# Reading a nanobody interface on the FMN reductase NtaB, one swap at a time

Arg158 is a good place to enter this site. It is a long, positively charged strand residue of the target, and three binder residues gather on it: Ser30 through its backbone, and Asp52 and Asn54 through their side chains. Nearby, Lys16 and Arg20 on a helix add more positive charge, while the strand residues Met40, Thr41 and Ala42 lead into a loop at Thr43 and Ala44, which is small and largely uncharged. A binder therefore has two different surfaces to satisfy.

The target is the FMN reductase (NADH) NtaB from unclassified Beijerinckiaceae, an enzyme that uses NADH to reduce the flavin FMN. The binder is a nanobody of 121 residues. The structures here are computed models, and every outcome comes from predicted interface quality, not from a measured affinity.

Target sequence: MTSPIAAAPFDPQAFKAVMRKIAGTVTVIATASATGLHGMTATAMCSVSAEPPMVLIVVNRSARTHLHIDTKKAFTVSILGEDQLDVANLFAGKDDHPFAQVAHRLLADGCPVIEGAAAHVHCMVESQLDAGTHTIFVGRVLDADASAALPLLYQDARYGRLAGD

Starting nanobody: EVQLVESGGGLVQAGGFLRLSCELRGSTVSDYFTAWFRQAPGKEREFVAGMDGNGRALEFVKGRFTISRDNAKSTVYLQMSSLKPEDTAIYFCARLDWFLSLGDPSDYDYWGRGTQVTVSS

This is the structural model for those sequences.
């Protein structure tokens, strides 16, 4: 039921101003179902543990991909390369078959990895927690790889890349 | 107070052209990711084009729709060419302050009221 301790009102613009300061890597979070491949553009990935290797992702419960991750209990995160803005755009839309338009490969459980990505992780869902409008999926890493490609970043409403310093 | 005001919609024949405008009142257009969405009757809103703070364009209807902006007027444009009847929809301007994931339009923070585009054959 309701808690006797309520959070004080807080300015939503102040919260968003803080969040814009955080640089994020642009990713495609993806999974598979009996009907095909599903993916979405996201910045909401975080490392959790190295021993065992674990990450988390944060997925809006209204997203089509959410249903399929929740059903399959497996996902990949492809960290896009700095030249893959067109891939980020593709997975931000409502295309029913975005994987027909991007080079990818399938892992043993059928989950896709985006070719040309800077890195990927492949996870089974170990636990999950609903938080506000989103679900946090905690993934146990089954497989991971990185390439020479540099990551595409997003910060302060701008796509970008790390400076060479 | 943030307001997004679309204009430029109307009735046009197939093969025609329109330019939609979105004025961002109460904010600086180069500080935000701004996008155009459209919603045909009975369908979900779908991403059409967006532009980040650096002016990089993300365009889903390639070859026909081009996004641009005028920073001095705080205005984003959608230039629509070679229009088809299936482009008939209400076109919305939206602003995204930040995102965790882009699963649907509910991730966008501010929306205009929309402008109707009707393409007759």
């Amino acid at each position: 039921m309701t808690s006797p301790i309520a959070a004080a009102p807080f300015d939503p613009q102040a919260f968003k101003a803080v969040m814009r300061k955080i640089a994020g890597t642009v990713t495609v979070i993806a999974t598979a179902s009996a009907t095909g491949l599903h993916g979405m553009t996201a910045t909401a990935m975080c490392s959790v543990s190295a021993e065992p290797p674990m990450v988390l992702i944060v997925v809006n419960r209204s997203a089509r991909t959410h249903l399929h991750i929740d059903t399959k209990k497996a996902f990949t995160v492809s960290i896009l390369g700095e030249d893959q803005l067109d891939v980020a755009n593709l997975f931000a839309g409502k295309d029913d078959h975005p994987f027909a338009q991007v080079a990818h490969r399938l892992l043993a459980d059928g989950c896709p990895v985006i070719e040309g990505a800077a890195a990927h992780v492949h996870c089974m869902v170990e636990s999950q927690l609903d938080a506000g409008t989103h679900t946090i999926f905690v993934g146990r890493v089954l497989d991971a790889d990185a390439s020479a490609a540099l990551p595409l970043l997003y910060q302060d409403a701008r796509y970008g890349r790390l400076a060479g310093d | 107070e943030v307001q997004l005001v679309e204009s430029g919609g109307g009735l046009v024949q197939a093969g025609g052209f329109l330019r939609l405008s979105c004025e961002l009142r109460g904010s600086t257009v180069s500080d935000y990711f701004t996008a155009w969405f459209r919603q045909a009757p009975g369908k979900e809103r779908e991403f059409v084009a967006g532009m980040d703070g650096n002016g990089r364009a993300l365009e889903f209807v390639k070859g026909r729709f081009t996004i641009s902006r005028d920073n001095a007027k705080s205005t984003v444009y959608l230039q629509m060419s070679s229009l088809k009847p299936e482009d008939t929809a209400i076109y919305f301007c939206a602003r995204l302050d930040w995102f965790l994931s882009l699963g649907d339009p509910s991730d966008y923070d501010y929306w205009g009221r929309g402008t109707q585009v009707t393409v007759s054959s």

Both chains are numbered sequentially from their first residue. In the starting model the third loop (CDR3) does much of the work. Its Phe99, Leu100 and Leu102 lie along the strand and the Thr43 loop, and Asp97 and Asp109 sit against Lys16. CDR2 covers Arg158 and Tyr159. Each trial below is compared with the working design, meaning the best design so far.

## Trial 1: E59A

Binding to the target under E59A is predicted to be impaired. Glu59, in CDR2, made only slight contact with the target's Asn89. Ala59 formed a hydrogen bond to Asn89 through its backbone, which looks like a gain. The contacts therefore do not explain the result. The working design kept Glu59.

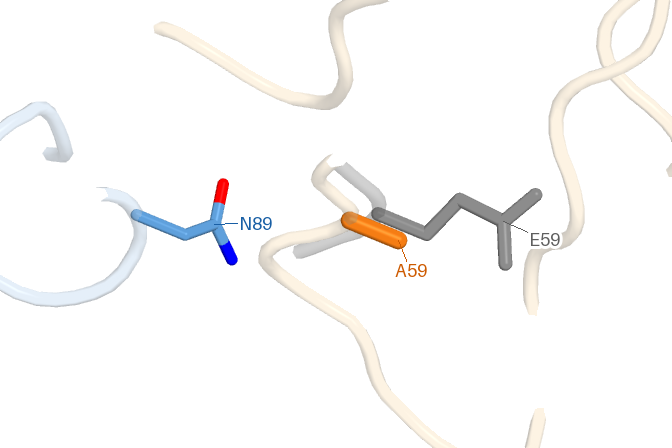
Close-up of E59A, with the old side chain in gray, the new one in orange and the target's Asn89 in blue. Dashes in these pictures mark polar contacts in a single prediction; the text goes by what most predictions agree on, which may be fewer bonds.

## Trial 2: G103R

G103R weakens binding to the target, according to the model. Gly103, in CDR3, had no lasting contact with the target, whereas Arg103 lay against Ala92. Elsewhere, the binder's Glu46 left Lys94 and its Tyr110 lost a hydrogen bond to Gln13. A likely reason is that a large, charged side chain suits small, nonpolar Ala92 poorly. Gly103 stayed.

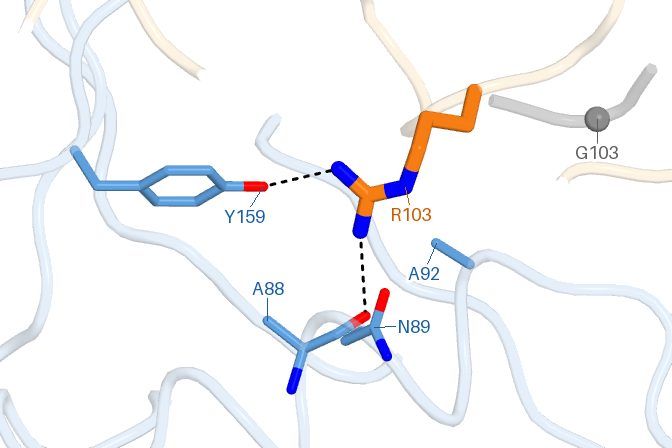
Close-up of G103R, with the target's Ala88, Asn89, Ala92 and Tyr159 drawn.

## Trial 3: F99V

In the event of F99V, affinity for the target will probably decrease. Phe99, in CDR3, packed against Ala42, Thr43 and Tyr154 of the target, and its backbone hydrogen-bonded to Thr43. Val99 kept only a faint contact with Thr43. The binder's Asp97 gained a salt bridge with Lys16, but this probably did not make up for the aromatic contact lost with the smaller side chain. Phe99 was retained.

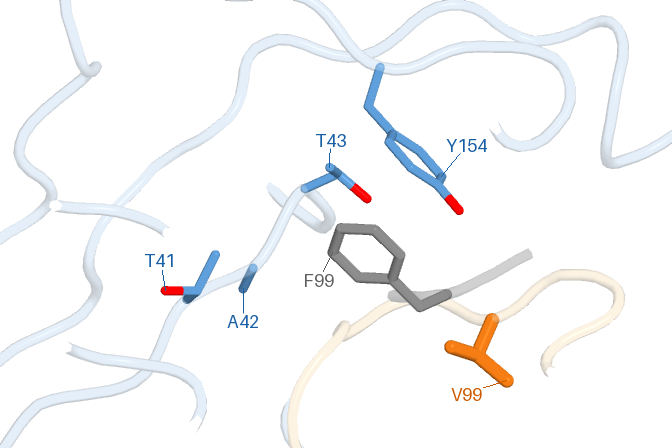
Close-up of F99V, with the target's Thr41, Ala42, Thr43 and Tyr154 drawn.

## Trial 4: D31K/S101E

Within the binder, the D31K/S101E change is predicted to decrease its affinity for the target. At position 31, in CDR1, the backbone hydrogen bond to Arg20 survived the swap. At position 101, in CDR3, Ser had rested on Ala42, and Glu moved to Met40. Asp104 gained a hydrogen bond to Asn60, while Asp97 lost its backbone bond to Arg20 and Asp107 its bond to Asn60.

Lysine near Arg20 puts like charges together, and glutamate on Met40 sets charge against a nonpolar side chain. Either could have hurt, and the pair cannot be separated. Neither swap was carried forward.

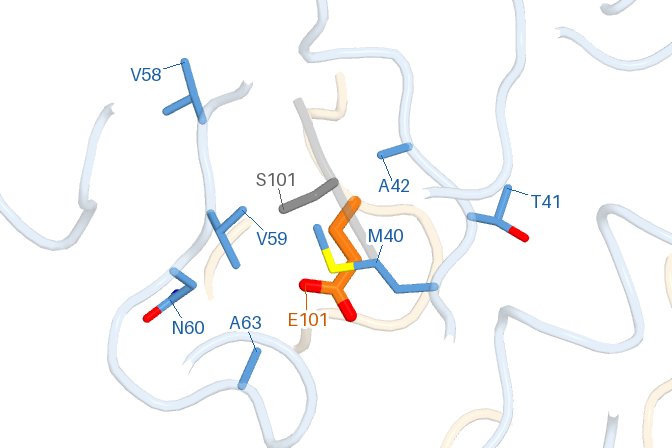
Close-up of S101E from this double swap, with the target's Met40, Thr41, Ala42, Val58, Val59, Asn60 and Ala63 drawn.

## Trial 5: L58R/L100G

Binding to the target under L58R/L100G is predicted to be severely impaired. Leu58, in CDR2, had packed on Leu85, Asn89 and Tyr159. Leu100, in CDR3, had paired backbone to backbone with Thr43 and packed on Ala44 and His134. With both replaced, the model no longer placed either residue reliably, so there are no new contacts to read. The pair removed two nonpolar side chains at once, a plausible cause, but the blame cannot be divided. Both leucines stayed.

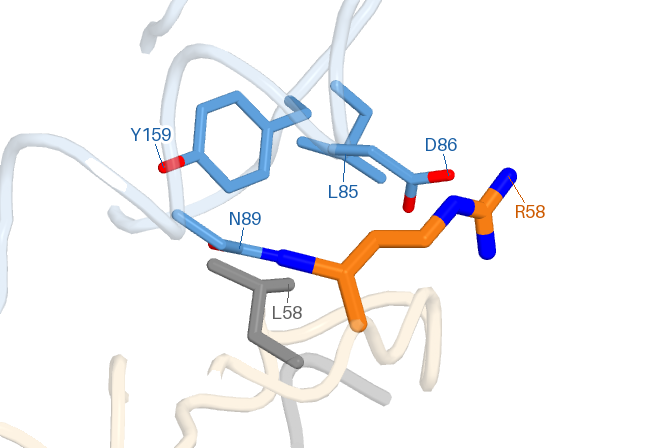
Close-up of L58R from this double swap, with the target's Leu85, Asp86, Asn89 and Tyr159 drawn.

## Trial 6: L102W

L102W weakens binding to the target, the model suggests. Leu102, in CDR3, paired backbone to backbone with Thr41 and packed on Thr41 and Ala92. Trp102 covered more, touching Thr41, Ala88, Ala92 and Tyr159, but the backbone pairing was gone. Asp31 gained a salt bridge with Arg158, and Asn54 a hydrogen bond to the backbone of Tyr159. Phe99 lost its backbone bond to Thr43, and Asp107 its bond to Asn60. The larger side chain perhaps bought its extra contact at the expense of the backbone pairing. Leu102 remained.

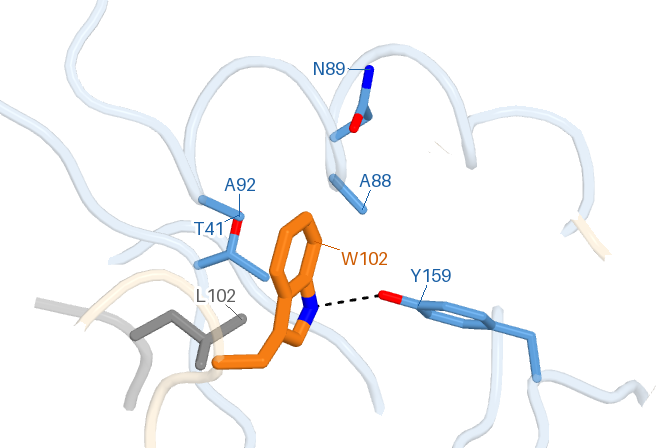
Close-up of L102W, with the target's Thr41, Ala88, Asn89, Ala92 and Tyr159 drawn.

## Trial 7: D31S/F99A

In the event of D31S/F99A, affinity for the target will probably stay about where it was. Ser31 kept the backbone hydrogen bond to Arg20. Ala99 had only a faint contact with Thr43, having lost the packing that Phe99 provided. Around it, Trp98 reached Arg20, Leu100 reached Val58 and Leu102 reached Tyr154, although Leu102 gave up its pairing with Thr41 and its packing on Ala92.

Those new contacts may have offset the lost aromatic ring, but with two swaps made together this remains uncertain. With no gain predicted, the working design was left as it was.

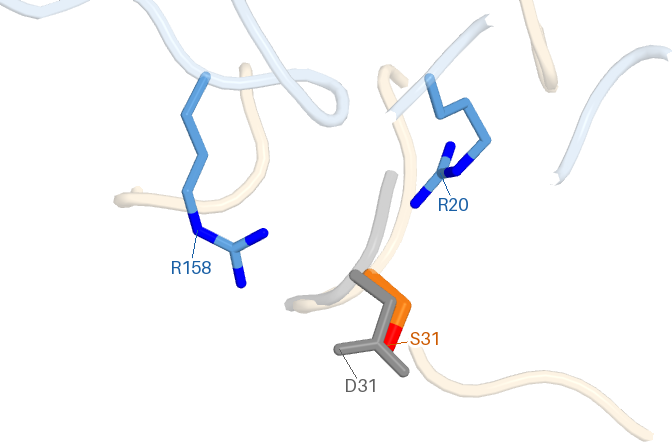
Close-up of D31S from this double swap, with the target's Arg20 and Arg158 drawn.

## Trial 8: D97Q

Within the binder, the D97Q change is predicted to increase its affinity for the target. Asp97, in CDR3, had packed on Lys16 and used its backbone to hydrogen-bond Arg20. Gln97 hydrogen-bonded to both Gln13 and Arg20 and packed on Lys16 and Arg20.

Nearby, Arg95 gained a bond to Gln13, Phe33 packed on Tyr159, and the backbone of Phe60 bonded to Asn89. The costs were Asp109's salt bridge with Lys16, Tyr110's bond to Gln13 and Asp107's bond to Asn60. The longer, neutral amide probably suits this mixed polar patch better than a short acid. D97Q was carried forward.

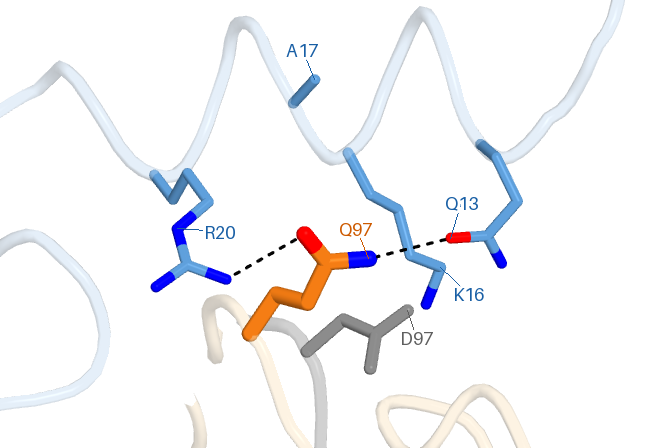
Close-up of D97Q, with the target's Gln13, Lys16, Ala17 and Arg20 drawn.

## Trial 9: F33Y/S106D

Binding to the target under F33Y/S106D is predicted to be improved. Tyr33, in CDR1, packed on Tyr159 just as Phe33 had, and Asp106, in CDR3, kept the hydrogen bond to Asn60 that Ser106 had made. Phe60 gained packing on Leu85 and Asp86, and the backbone of Gln97 bonded to Tyr154. Leu58, however, lost its packing on Leu85, Asn89 and Tyr159.

Both new side chains suit their polar or aromatic partners, but the contacts do not show where the gain arose or which swap supplied it. Both joined the working design.

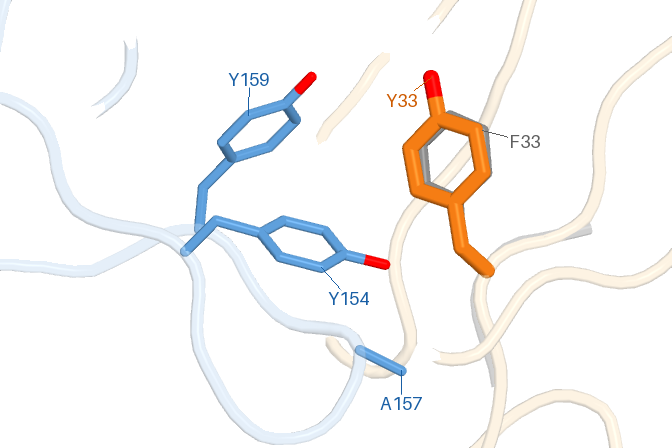
Close-up of F33Y from this double swap, with the target's Tyr154, Ala157 and Tyr159 drawn.

## Trial 10: G53A

G53A strengthens binding to the target, by the model's estimate. Gly53, in CDR2, paired backbone to backbone with Ala157. Ala53 kept that pairing and also packed on Ala157 and Arg158. The backbone of Asp107 gained a bond to Lys16, while Arg56 lost packing on Leu85 and Phe60 lost it on Leu85 and Asp86. A small nonpolar side chain probably added contact without disturbing the pairing. G53A was carried forward.

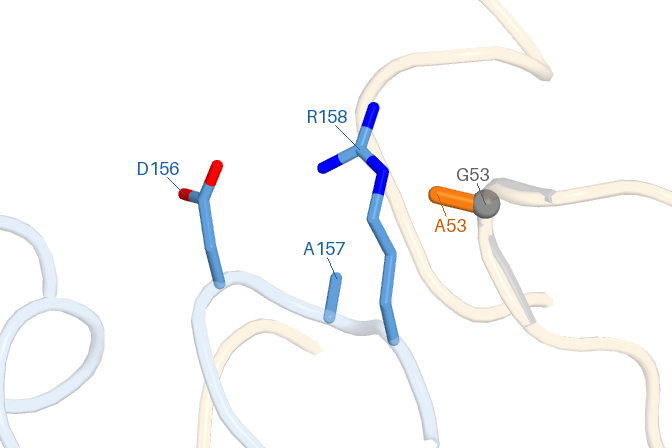
Close-up of G53A, with the target's Asp156, Ala157 and Arg158 drawn.

## Trial 11: R95K

In the event of R95K, affinity for the target will probably decrease by a large margin. Arg95, in CDR3, hydrogen-bonded to Gln13, and Lys95 made no lasting contact. Asp109 also lost its bond to Gln13, though it gained a salt bridge with Lys16. Trp98 packed on Lys16, and Tyr110 bonded to Gln13.

Both side chains are positively charged, so charge alone is probably not what matters here. Arginine's greater capacity for hydrogen bonding may be, yet one lost bond hardly accounts for so large a fall. Arg95 stayed.

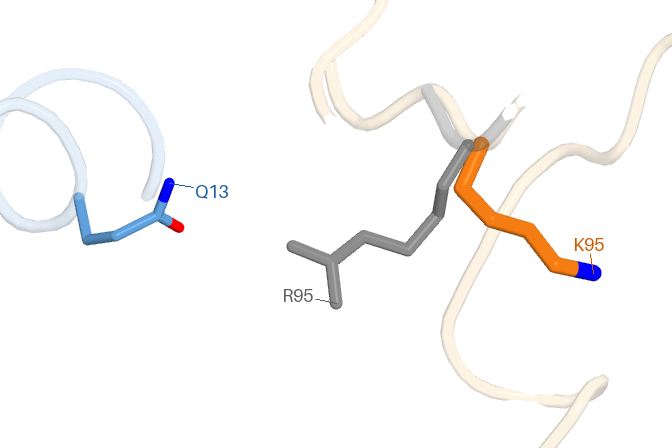
Close-up of R95K, with the target's Gln13 drawn.

## Trial 12: S101K

Within the binder, the S101K change is predicted to decrease its affinity for the target greatly. In the working design, the side chain of Ser101 hydrogen-bonded to the backbone of Thr41. Lys101 could not be placed dependably, so its contacts are unknown. A long, charged side chain is probably a poor substitute for a small polar one beside this strand. Ser101 was kept.

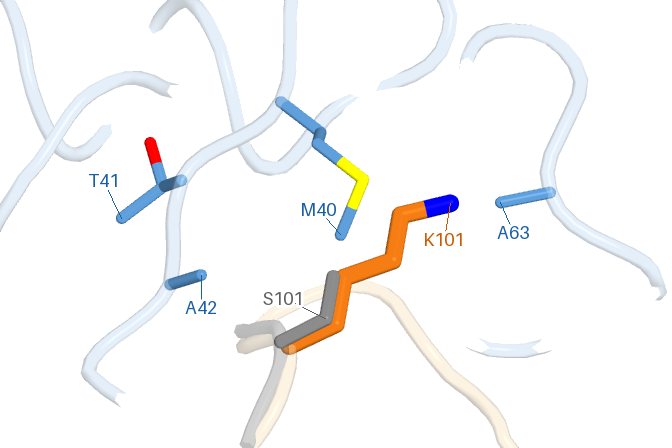
Close-up of S101K, with the target's Met40, Thr41, Ala42 and Ala63 drawn.

## Trial 13: L102F/D107S

Binding to the target under L102F/D107S is predicted to be badly impaired. Leu102 had its backbone pairing with Thr41 and its packing on Thr41 and Ala92, while Asp107 bonded to Lys16 through its backbone. Neither replacement settled into a trustworthy position. The bulkier aromatic ring at 102 may fit poorly, but the serine changed at the same time, so the cause stays open. Neither swap was adopted.

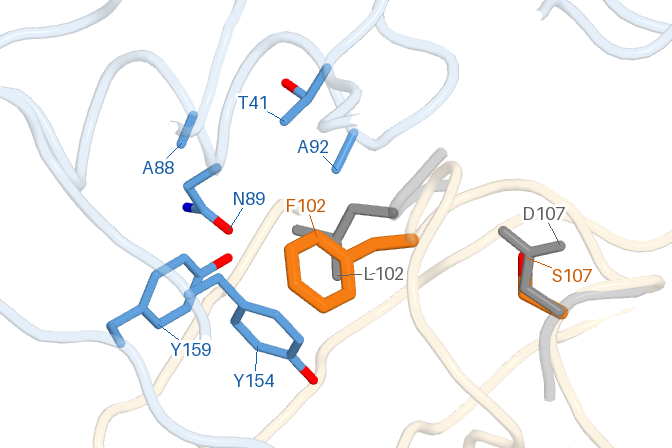
Close-up of L102F/D107S, with the target's Thr41, Ala88, Asn89, Ala92, Tyr154 and Tyr159 drawn.

## Trial 14: G103F

G103F weakens binding to the target, and the predicted loss is large. Gly103 made only a glancing contact with Ala92, and the model gave no reliable placement for Phe103. The likeliest reason is size: the swap puts a large ring where there had been no side chain at all. Gly103 stayed.

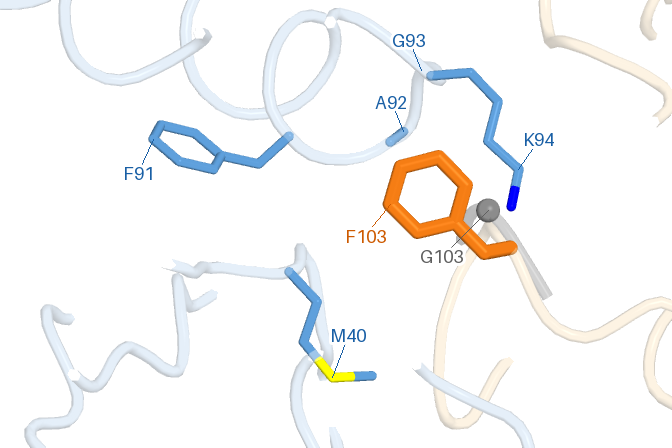
Close-up of G103F, with the target's Met40, Phe91, Ala92, Gly93 and Lys94 drawn.

## Trial 15: F99Q

In the event of F99Q, affinity for the target will probably decrease sharply. Phe99 still packed on Ala42, Thr43 and Tyr154, with its backbone bonded to Thr43. Gln99 had no dependable position in the model. A polar amide probably cannot replace the aromatic ring's nonpolar contact. Phe99 was kept.

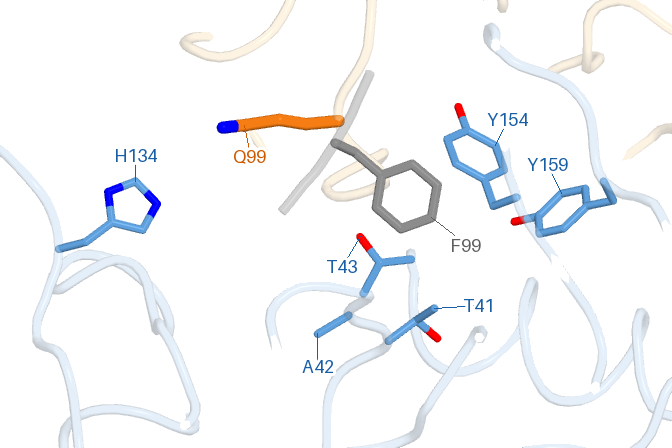
Close-up of F99Q, with the target's Thr41, Ala42, Thr43, His134, Tyr154 and Tyr159 drawn.

## The final design

The best design overall is the one reached at G53A. It carries four changes from the start, F33Y, G53A, D97Q and S106D, and its predicted binding is far better than the starting nanobody's.

Final nanobody: EVQLVESGGGLVQAGGFLRLSCELRGSTVSDYYTAWFRQAPGKEREFVAGMDANGRALEFVKGRFTISRDNAKSTVYLQMSSLKPEDTAIYFCARLQWFLSLGDPDDYDYWGRGTQVTVSS

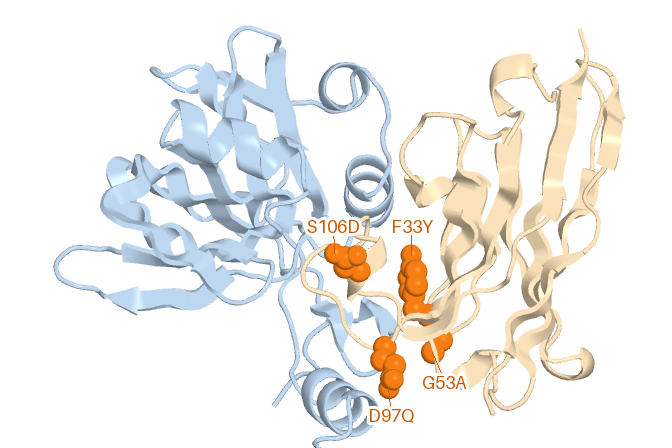
The whole final complex, with the target in pale blue, the binder in pale orange and the side chains that differ from the start as orange spheres.

## What this target wants from a binder

The predictions favor a CDR3 that lies along Thr41 to Ala44 with nonpolar side chains. Position 99 favors phenylalanine: valine and glutamine both fared worse, and alanine held level only alongside D31S. Position 102 favors leucine, since tryptophan was worse and phenylalanine failed in a pair. Leucine at 100 also looks useful, though it was tested only together with position 58.

Between them, position 101 favors a small polar residue, with lysine predicted to be harmful and glutamate doing poorly in a pair. Position 103 favors glycine, because both larger side chains lost ground.

Around Gln13, Lys16 and Arg20, the predictions favor side chains that can hydrogen-bond: glutamine at 97 and arginine, not lysine, at 95. Against Ala157 and Arg158, alanine at 53 is preferred to glycine. Tyrosine at 33 and aspartate at 106 come recommended only as a pair. Glutamate at 59 is best left alone, for reasons the contacts do not reveal.

The main things to avoid are bulk at 103, charge at 101 and the loss of the aromatic ring at 99 without compensation nearby.